# A helical minibinder against an SRPBCC family protein

The starting design is an 87-residue minibinder that lays its third helix across an SRPBCC family protein from Bacteroidota.

Target: MTRIESKQVEIARSPQALYDFLQDMNNFQQLLPQDRISEWKSDGRSCSFKVQGAATIGLELAGGTPPHQVRMKATDRSPFPFTLDVFLEENGAGTKARQVFEADLNPFIKMMVESPLKNLFDHIADKMVTLHA

Starting design: SKLLKKFEQVLLKLKKNWEEFKAAGKSTDKEFDAWADKQIAEAEEELQDALIATGEAGDPAAEAERERYISIIIFIIWLYGVQLQNN

Backbone model:
Amino acid sequence: MTRIESKQVEIARSPQALYDFLQDMNNFQQLLPQDRISEWKSDGRSCSFKVQGAATIGLELAGGTPPHQVRMKATDRSPFPFTLDVFLEENGAGTKARQVFEADLNPFIKMMVESPLKNLFDHIADKMVTLHA
Amino acid sequence: SKLLKKFEQVLLKLKKNWEEFKAAGKSTDKEFDAWADKQIAEAEEELQDALIATGEAGDPAAEAERERYISIIIFIIWLYGVQLQNN
Repeated sequence: MTRIESKQVEIARSPQALYDFLQDMNNFQQLLPQDRISEWKSDGRSCSFKVQGAATIGLELAGGTPPHQVRMKATDRSPFPFTLDVFLEENGAGTKARQVFEADLNPFIKMMVESPLKNLFDHIADKMVTLHA
Repeated sequence: SKLLKKFEQVLLKLKKNWEEFKAAGKSTDKEFDAWADKQIAEAEEELQDALIATGEAGDPAAEAERERYISIIIFIIWLYGVQLQNN
């Protein structure tokens, strides 16, 4: 089991506000590098998009514990099963947020993805800060 | 087969997109560019090997696994491209 954590960030919105923001996958789109994805499609609770114009990534909301945890998981459109959890801890009137990615990857794939996946989730974390500043 | 033709189309699209990304000056790491070019070339070789094997009755499970493997490679290339832009 491969487990990758983002850095923790402080966001100037309550855990409930961020939980509600993340209940629409079209809002999650805003956290992704938009010039690097294409063909975004979503019904609000699931989404798909293409990377490199070629491979499909699919995600869907998969529960969690309101307002402190949002869980997303890969749909069958994705190249492999994975989960992404967003943890939202109270920090005064704001939030300390962090992300945890988990997937069962062979050692070669794990080695190739560890660094760039952490970079992606750190970027998503930074986007959450700037969007809610 | 239809799956192999679909895979070929996906790979051509990846190659075009990657070349356009480099030509636009959005990739600034030549070592990563060489790695990505190599992965695309290896995927093309895998496709050619699979096309030769199609003259034998194709195994749907093997074709599905090749498609999954290539999708993972495309995903890795995408991740590294995003990482380069973030630095």

Binder residues I74, F75, W78 and L79 cover a largely hydrophobic patch that includes target V51, I57, F80, L117 and L120. Farther along, binder Q83, Q85 and N86 supply hydrogen bonds. Below, residues belong to the binder unless marked as the target's. All structures and outcomes are computed predictions, with no affinity measurements behind them.

## Helix 3 and the central patch

Problem 1. I72 rests on target I109, and I77 grazes target Q52. What do I72V and I77A do?

Solution. The pair is predicted to be neutral, so the starting design remains the baseline. V72 touches target I109 and P79, and A77 still grazes target Q52, suggesting that the extra bulk is dispensable.

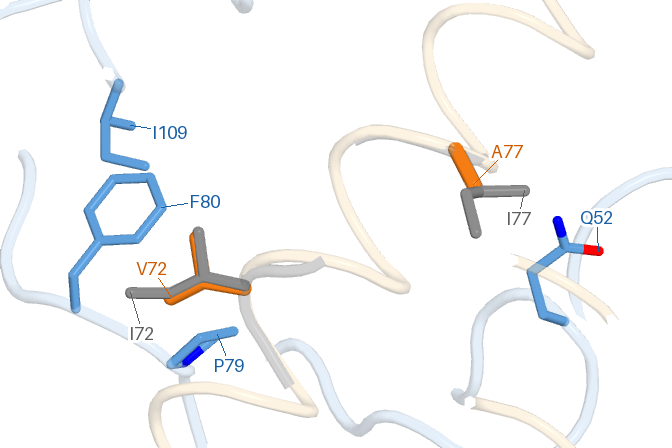
I72V and I77A near target Q52, P79, F80 and I109, with old side chains gray, new ones orange and target residues blue. In every panel, a dashed line is a polar contact in that particular model; the description keeps to bonds found in a majority of the models.

Problem 2. K13 touches target G53 near the like-charged target K50. Y80 contacts target M112 and P116, hydrogen-bonding to the former's backbone. How do K13R and Y80L fare?

Solution. Predicted binding is about the same, and neither is kept. R13 has no steady contact and L80 only brushes target P116, but new contacts from K6, V10 and Q39 may compensate.

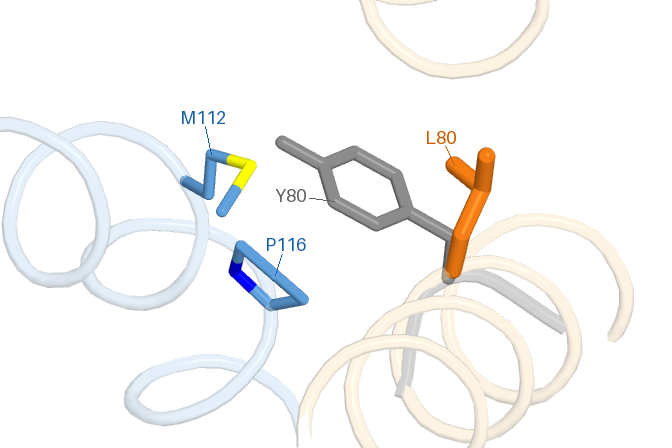
Y80L beside target M112 and P116.

Problem 3. V82 sits against target P33 and R36. What follows from V82Y?

Solution. It is predicted to impair binding and is dropped. No reliable pose emerges; the ring may be too large for a site that accommodates valine.

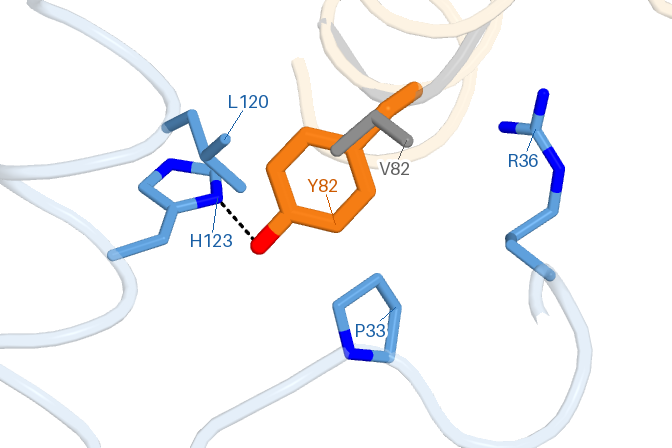
V82Y with target P33, R36, L120 and H123.

Problem 4. W78 hydrogen-bonds to the target R36 backbone and lies among target I37, V51, Q52 and L120. Y80 meets target M112 and P116. What about W78E with Y80M?

Solution. This step is predicted to be strongly deleterious and is discarded. The pose is uncertain, but replacing a large ring with a charge in greasy surroundings is a plausible cause. Y80M may contribute.

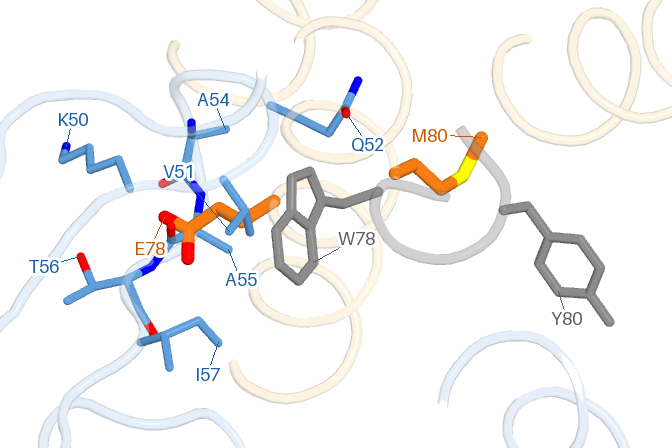
W78E and Y80M, overlaid on the baseline pose, near target K50, V51, Q52 and I57.

Problem 5. Q83 hydrogen-bonds to target S115 and touches target N119 and P116, sharing the proline with Y80. How does Q83D with Y80M compare?

Solution. Binding is predicted to suffer, so the baseline stands. With no dependable pose, one can only infer that methionine loses tyrosine's hydrogen bond and that the shorter aspartate may lose glutamine's.

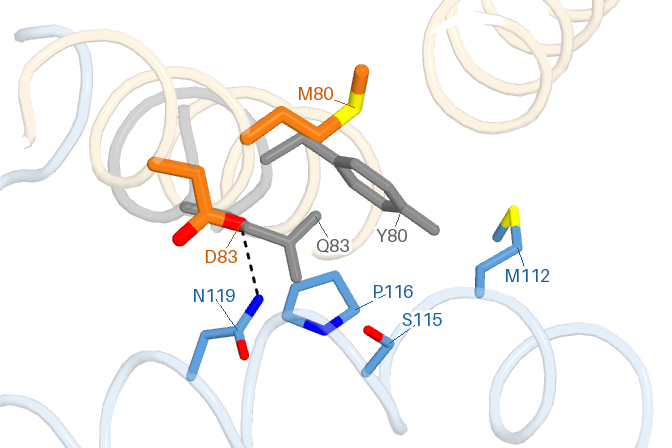
Q83D and Y80M with target M112, S115, P116 and N119.

Problem 6. W78 spans target R36 and L120, while Y80 covers target M112 and P116. What do W78F and Y80L do?

Solution. They are predicted to be deleterious and are set aside. The binder cannot be placed confidently. Both replacements are hydrophobic, which suggests that size or hydrogen bonding also matters.

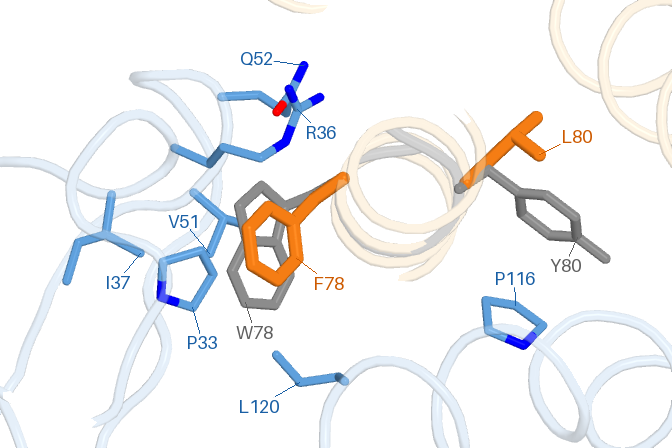
W78F and Y80L among target R36, I37, V51, P116 and L120.

## Helix 3 and the surrounding scaffold

Problem 7. Neither E46, in helix 2, nor R66, in helix 3, steadily touches the target. What comes of E46D and R66Y?

Solution. Together they are predicted to improve binding and become the baseline. Neither makes steady contact, while L79 gains target L120 and R68 loses its hydrogen bond to the target P79 backbone. These shifts do not clearly explain the gain.

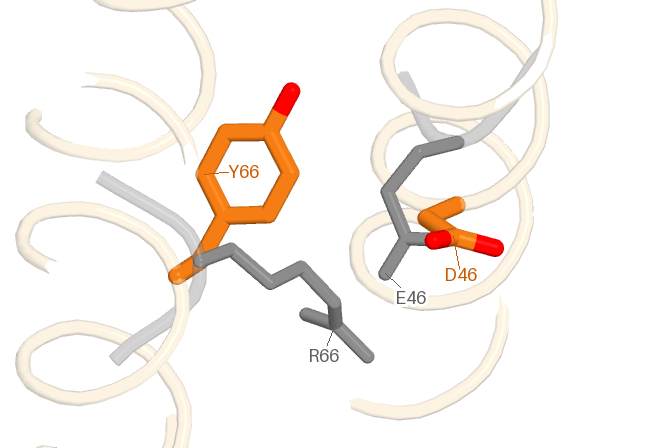
E46D and R66Y, with no target residue close enough to draw.

Problem 8. I77 grazes target Q52, and Y80 now touches only target P116. How do I77A and Y80G fare?

Solution. They are predicted to impair binding severely and are dropped. No trustworthy pose results. Since I77A is tolerated in step 1, suspicion falls on glycine, which removes the side chain and tends to destabilize helices.

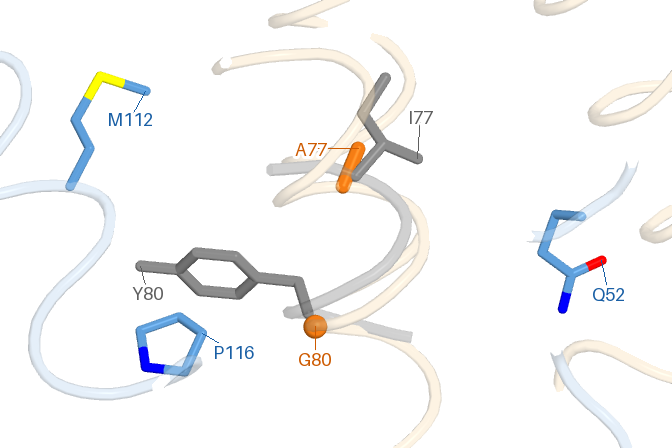
Y80G and I77A near target Q52, M112 and P116.

Problem 9. W78 and Q83 hydrogen-bond to target R36 and S115, respectively. What happens with W78N and Q83V?

Solution. The prediction is strongly deleterious, leaving the baseline in place. The pose is unresolved; asparagine probably underfills the tryptophan site, and valine's side chain cannot hydrogen-bond.

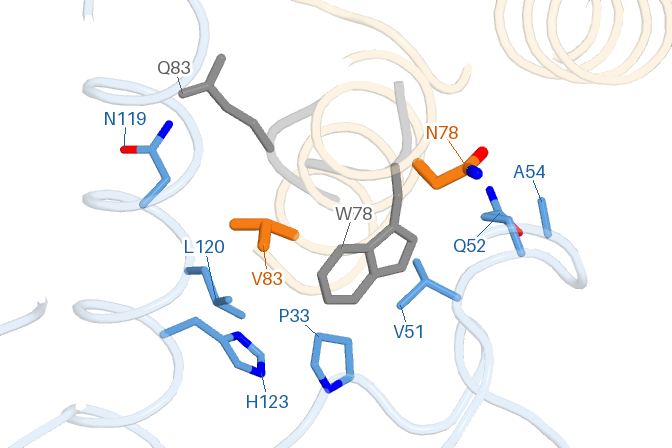
W78N and Q83V with target P33, V51, Q52, N119 and L120.

Problem 10. N17 touches target Q52, and L79 nestles among target V113, P116, L117 and L120. What do N17L and L79W bring?

Solution. The predicted effect is neutral, and neither is retained. L17 has no steady partner, while W79 hydrogen-bonds to the target P116 backbone and meets target N119 and L120. Helix 1 gains contacts, but losses elsewhere, including Q83's bond to target S115, may offset them.

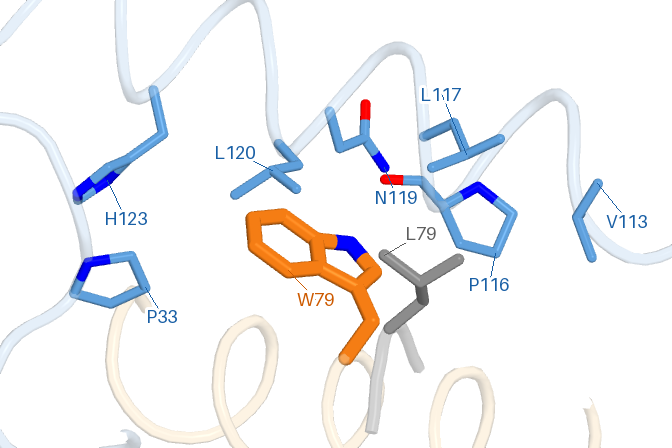
L79W among target V113, P116, L117, N119 and L120.

Problem 11. Y80 leans on target P116. What does Y80L do alone?

Solution. It is predicted to impair binding sharply and is not kept. No reliable pose is found. Given step 2, the cost of losing tyrosine seems to depend on the rest of the binder.

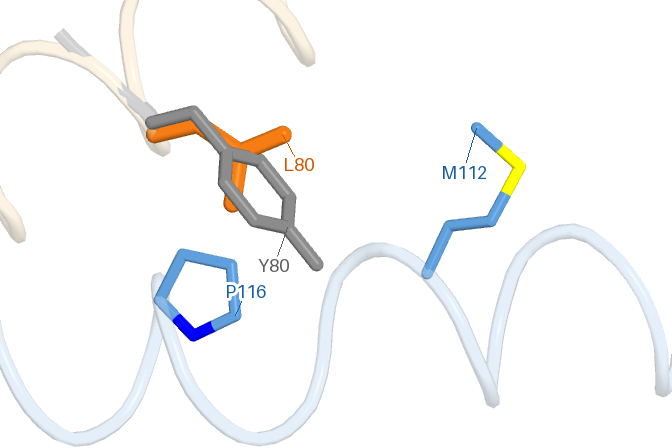
Y80L near target M112 and P116.

Problem 12. K38 and A50, both in helix 2, lack steady target contacts. How do K38E and A50V compare?

Solution. Predicted to be beneficial, both join the baseline. Neither engages the target, and L79 loses target L120, so contacts offer no explanation. Altered charge or packing within the binder could be responsible.

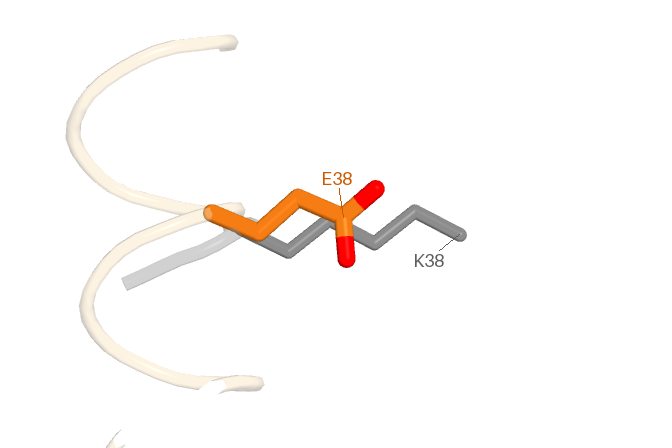
K38E, with no target residue nearby.

Problem 13. In this baseline, Y80 again hydrogen-bonds to the target M112 backbone while touching target P116. What does Y80L do here?

Solution. The change is again predicted to be highly deleterious and is discarded. Placement is uncertain, but leucine probably cannot replace the ring's reach or the hydroxyl's bond.

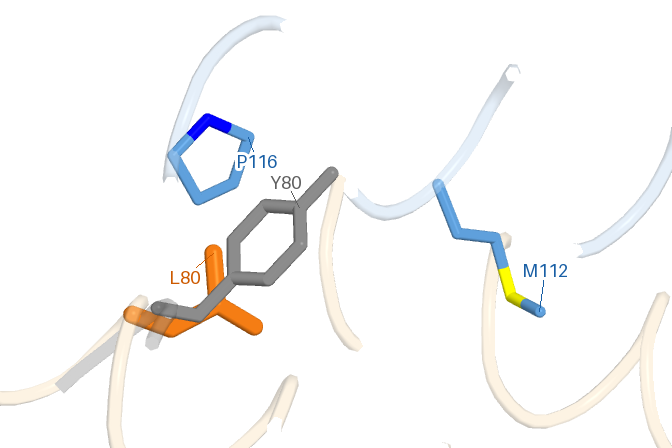
Y80L alongside target M112 and P116.

Problem 14. E44, in helix 2, has no steady target partner. What follows from the charge reversal E44K?

Solution. It is predicted to improve binding greatly and is carried forward. K44 makes no steady contact, but E8 and L11 now meet target F108, and F7 meets target I109. L14 and N17 leave target Q52, and W35 leaves target M112. The benefit appears indirect, perhaps through a reseating of helix 1.

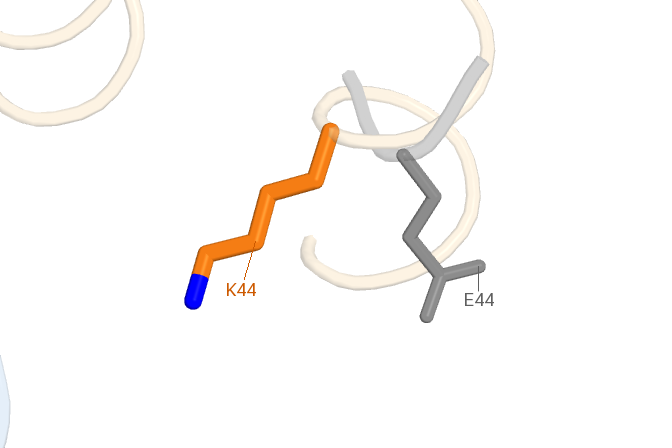
E44K, with no target residue within drawing range.

## Helix 1 and the interface edges

Problem 15. F7 rests on target I109, and A36 skims target Q52. What do F7I and A36L do?

Solution. The pair is predicted to be deleterious and is dropped. I7 loses steady contact, L36 only brushes target R36 and Q52, and F32 leaves target R36. Either the missing ring or crowding by leucine could be responsible.

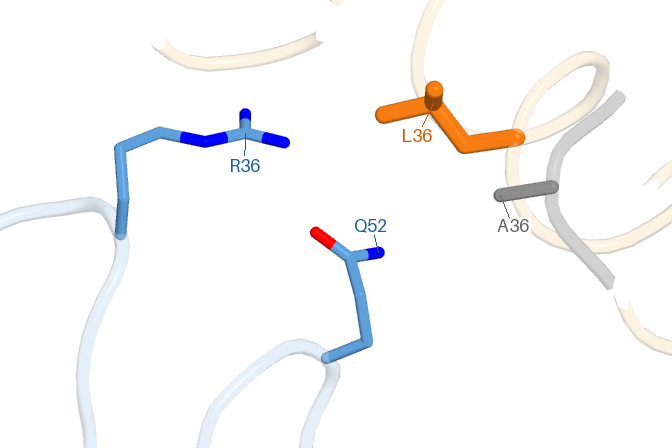
A36L near target R36 and Q52.

Problem 16. L14 touches target M112, and S71 touches target P79. How do L14Y and S71N fare?

Solution. They are predicted to be neutral, so the baseline holds. Y14 keeps target M112 and N71 adds target A55. Y80 regains target M112 as L11 loses it, so gains and losses may balance.

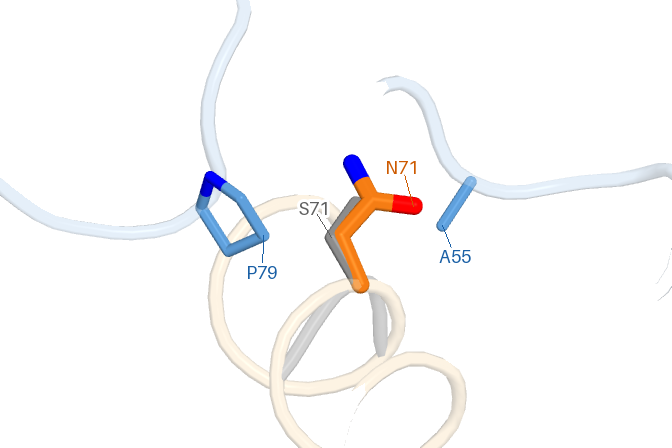
S71N beside target A55 and P79.

Problem 17. E8 lies against target F108. What is the effect of E8I?

Solution. Predicted binding is essentially unchanged, and E8 stays. I8 touches the same ring, but L11 no longer does, possibly cancelling any hydrophobic gain.

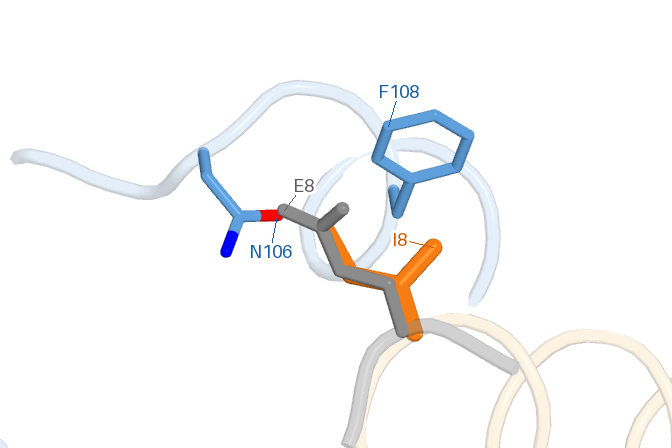
E8I with target N106 and F108.

Problem 18. L4 scarcely reaches target N106, and L12 contacts target F108. What about L4Y and L12M?

Solution. This step is predicted to be neutral and is not adopted. Y4 hydrogen-bonds to target N106, M12 keeps target F108, and K15 gains target M111. A bond at the edge may add little because water competes for it.

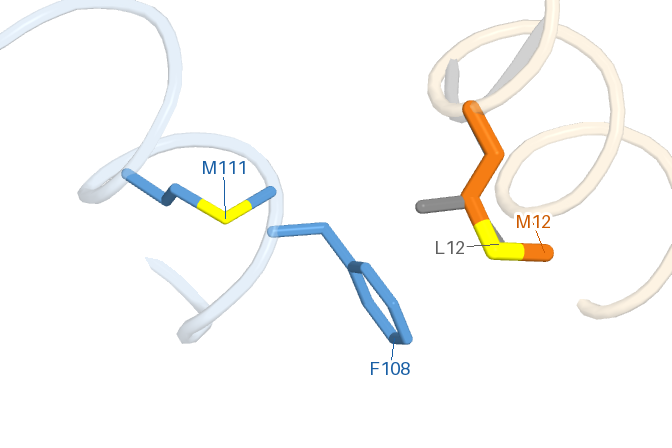
L12M near target F108 and M111.

Problem 19. S71 touches target P79, and Y80 touches target P116. What do S71W and Y80L do together?

Solution. They are predicted to improve binding and form the new baseline. W71 spreads over target A55, T56, R77, S78 and P79 and hydrogen-bonds to the target T56 backbone, while L80 keeps target P116. Tryptophan's broad footprint is the likelier source of the gain, although no variant isolates it.

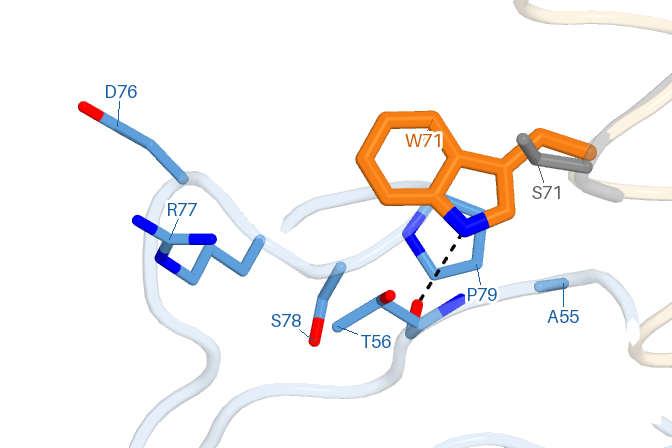
S71W among target A55, T56, D76, R77, S78 and P79.

## The whole interface

The best design carries K38E, E44K, E46D, A50V, R66Y, S71W and Y80L. It is predicted to bind far better than the start, with a confidently modelled interface.

Final design: SKLLKKFEQVLLKLKKNWEEFKAAGKSTDKEFDAWADEQIAEAKEDLQDVLIATGEAGDPAAEAEYERYIWIIIFIIWLLGVQLQNN

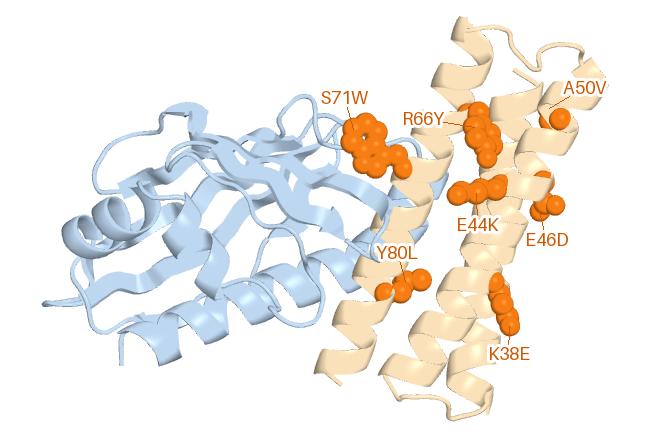
The final complex, with the target pale blue, the binder pale orange and side chains that differ from the start as orange spheres.

The predictions favor a hydrophobic face on helix 3, built from I74, F75, W78 and L79, with compact V82 and hydrogen-bonding Q83, Q85 and N86 beyond it. In the best model, W71 covers the target's strand and loop, while F7, L11 and L12 cover the helix around target F108. Scaffold positions matter too, especially K44.

The predictions disfavor a bulky ring at 82, and every paired change that shrinks W78, replaces Q83 or removes the F7 ring. Tyrosine is the safer choice at 80: leucine is strongly disfavored alone, and tolerated only in the variants that also carry K13R or S71W.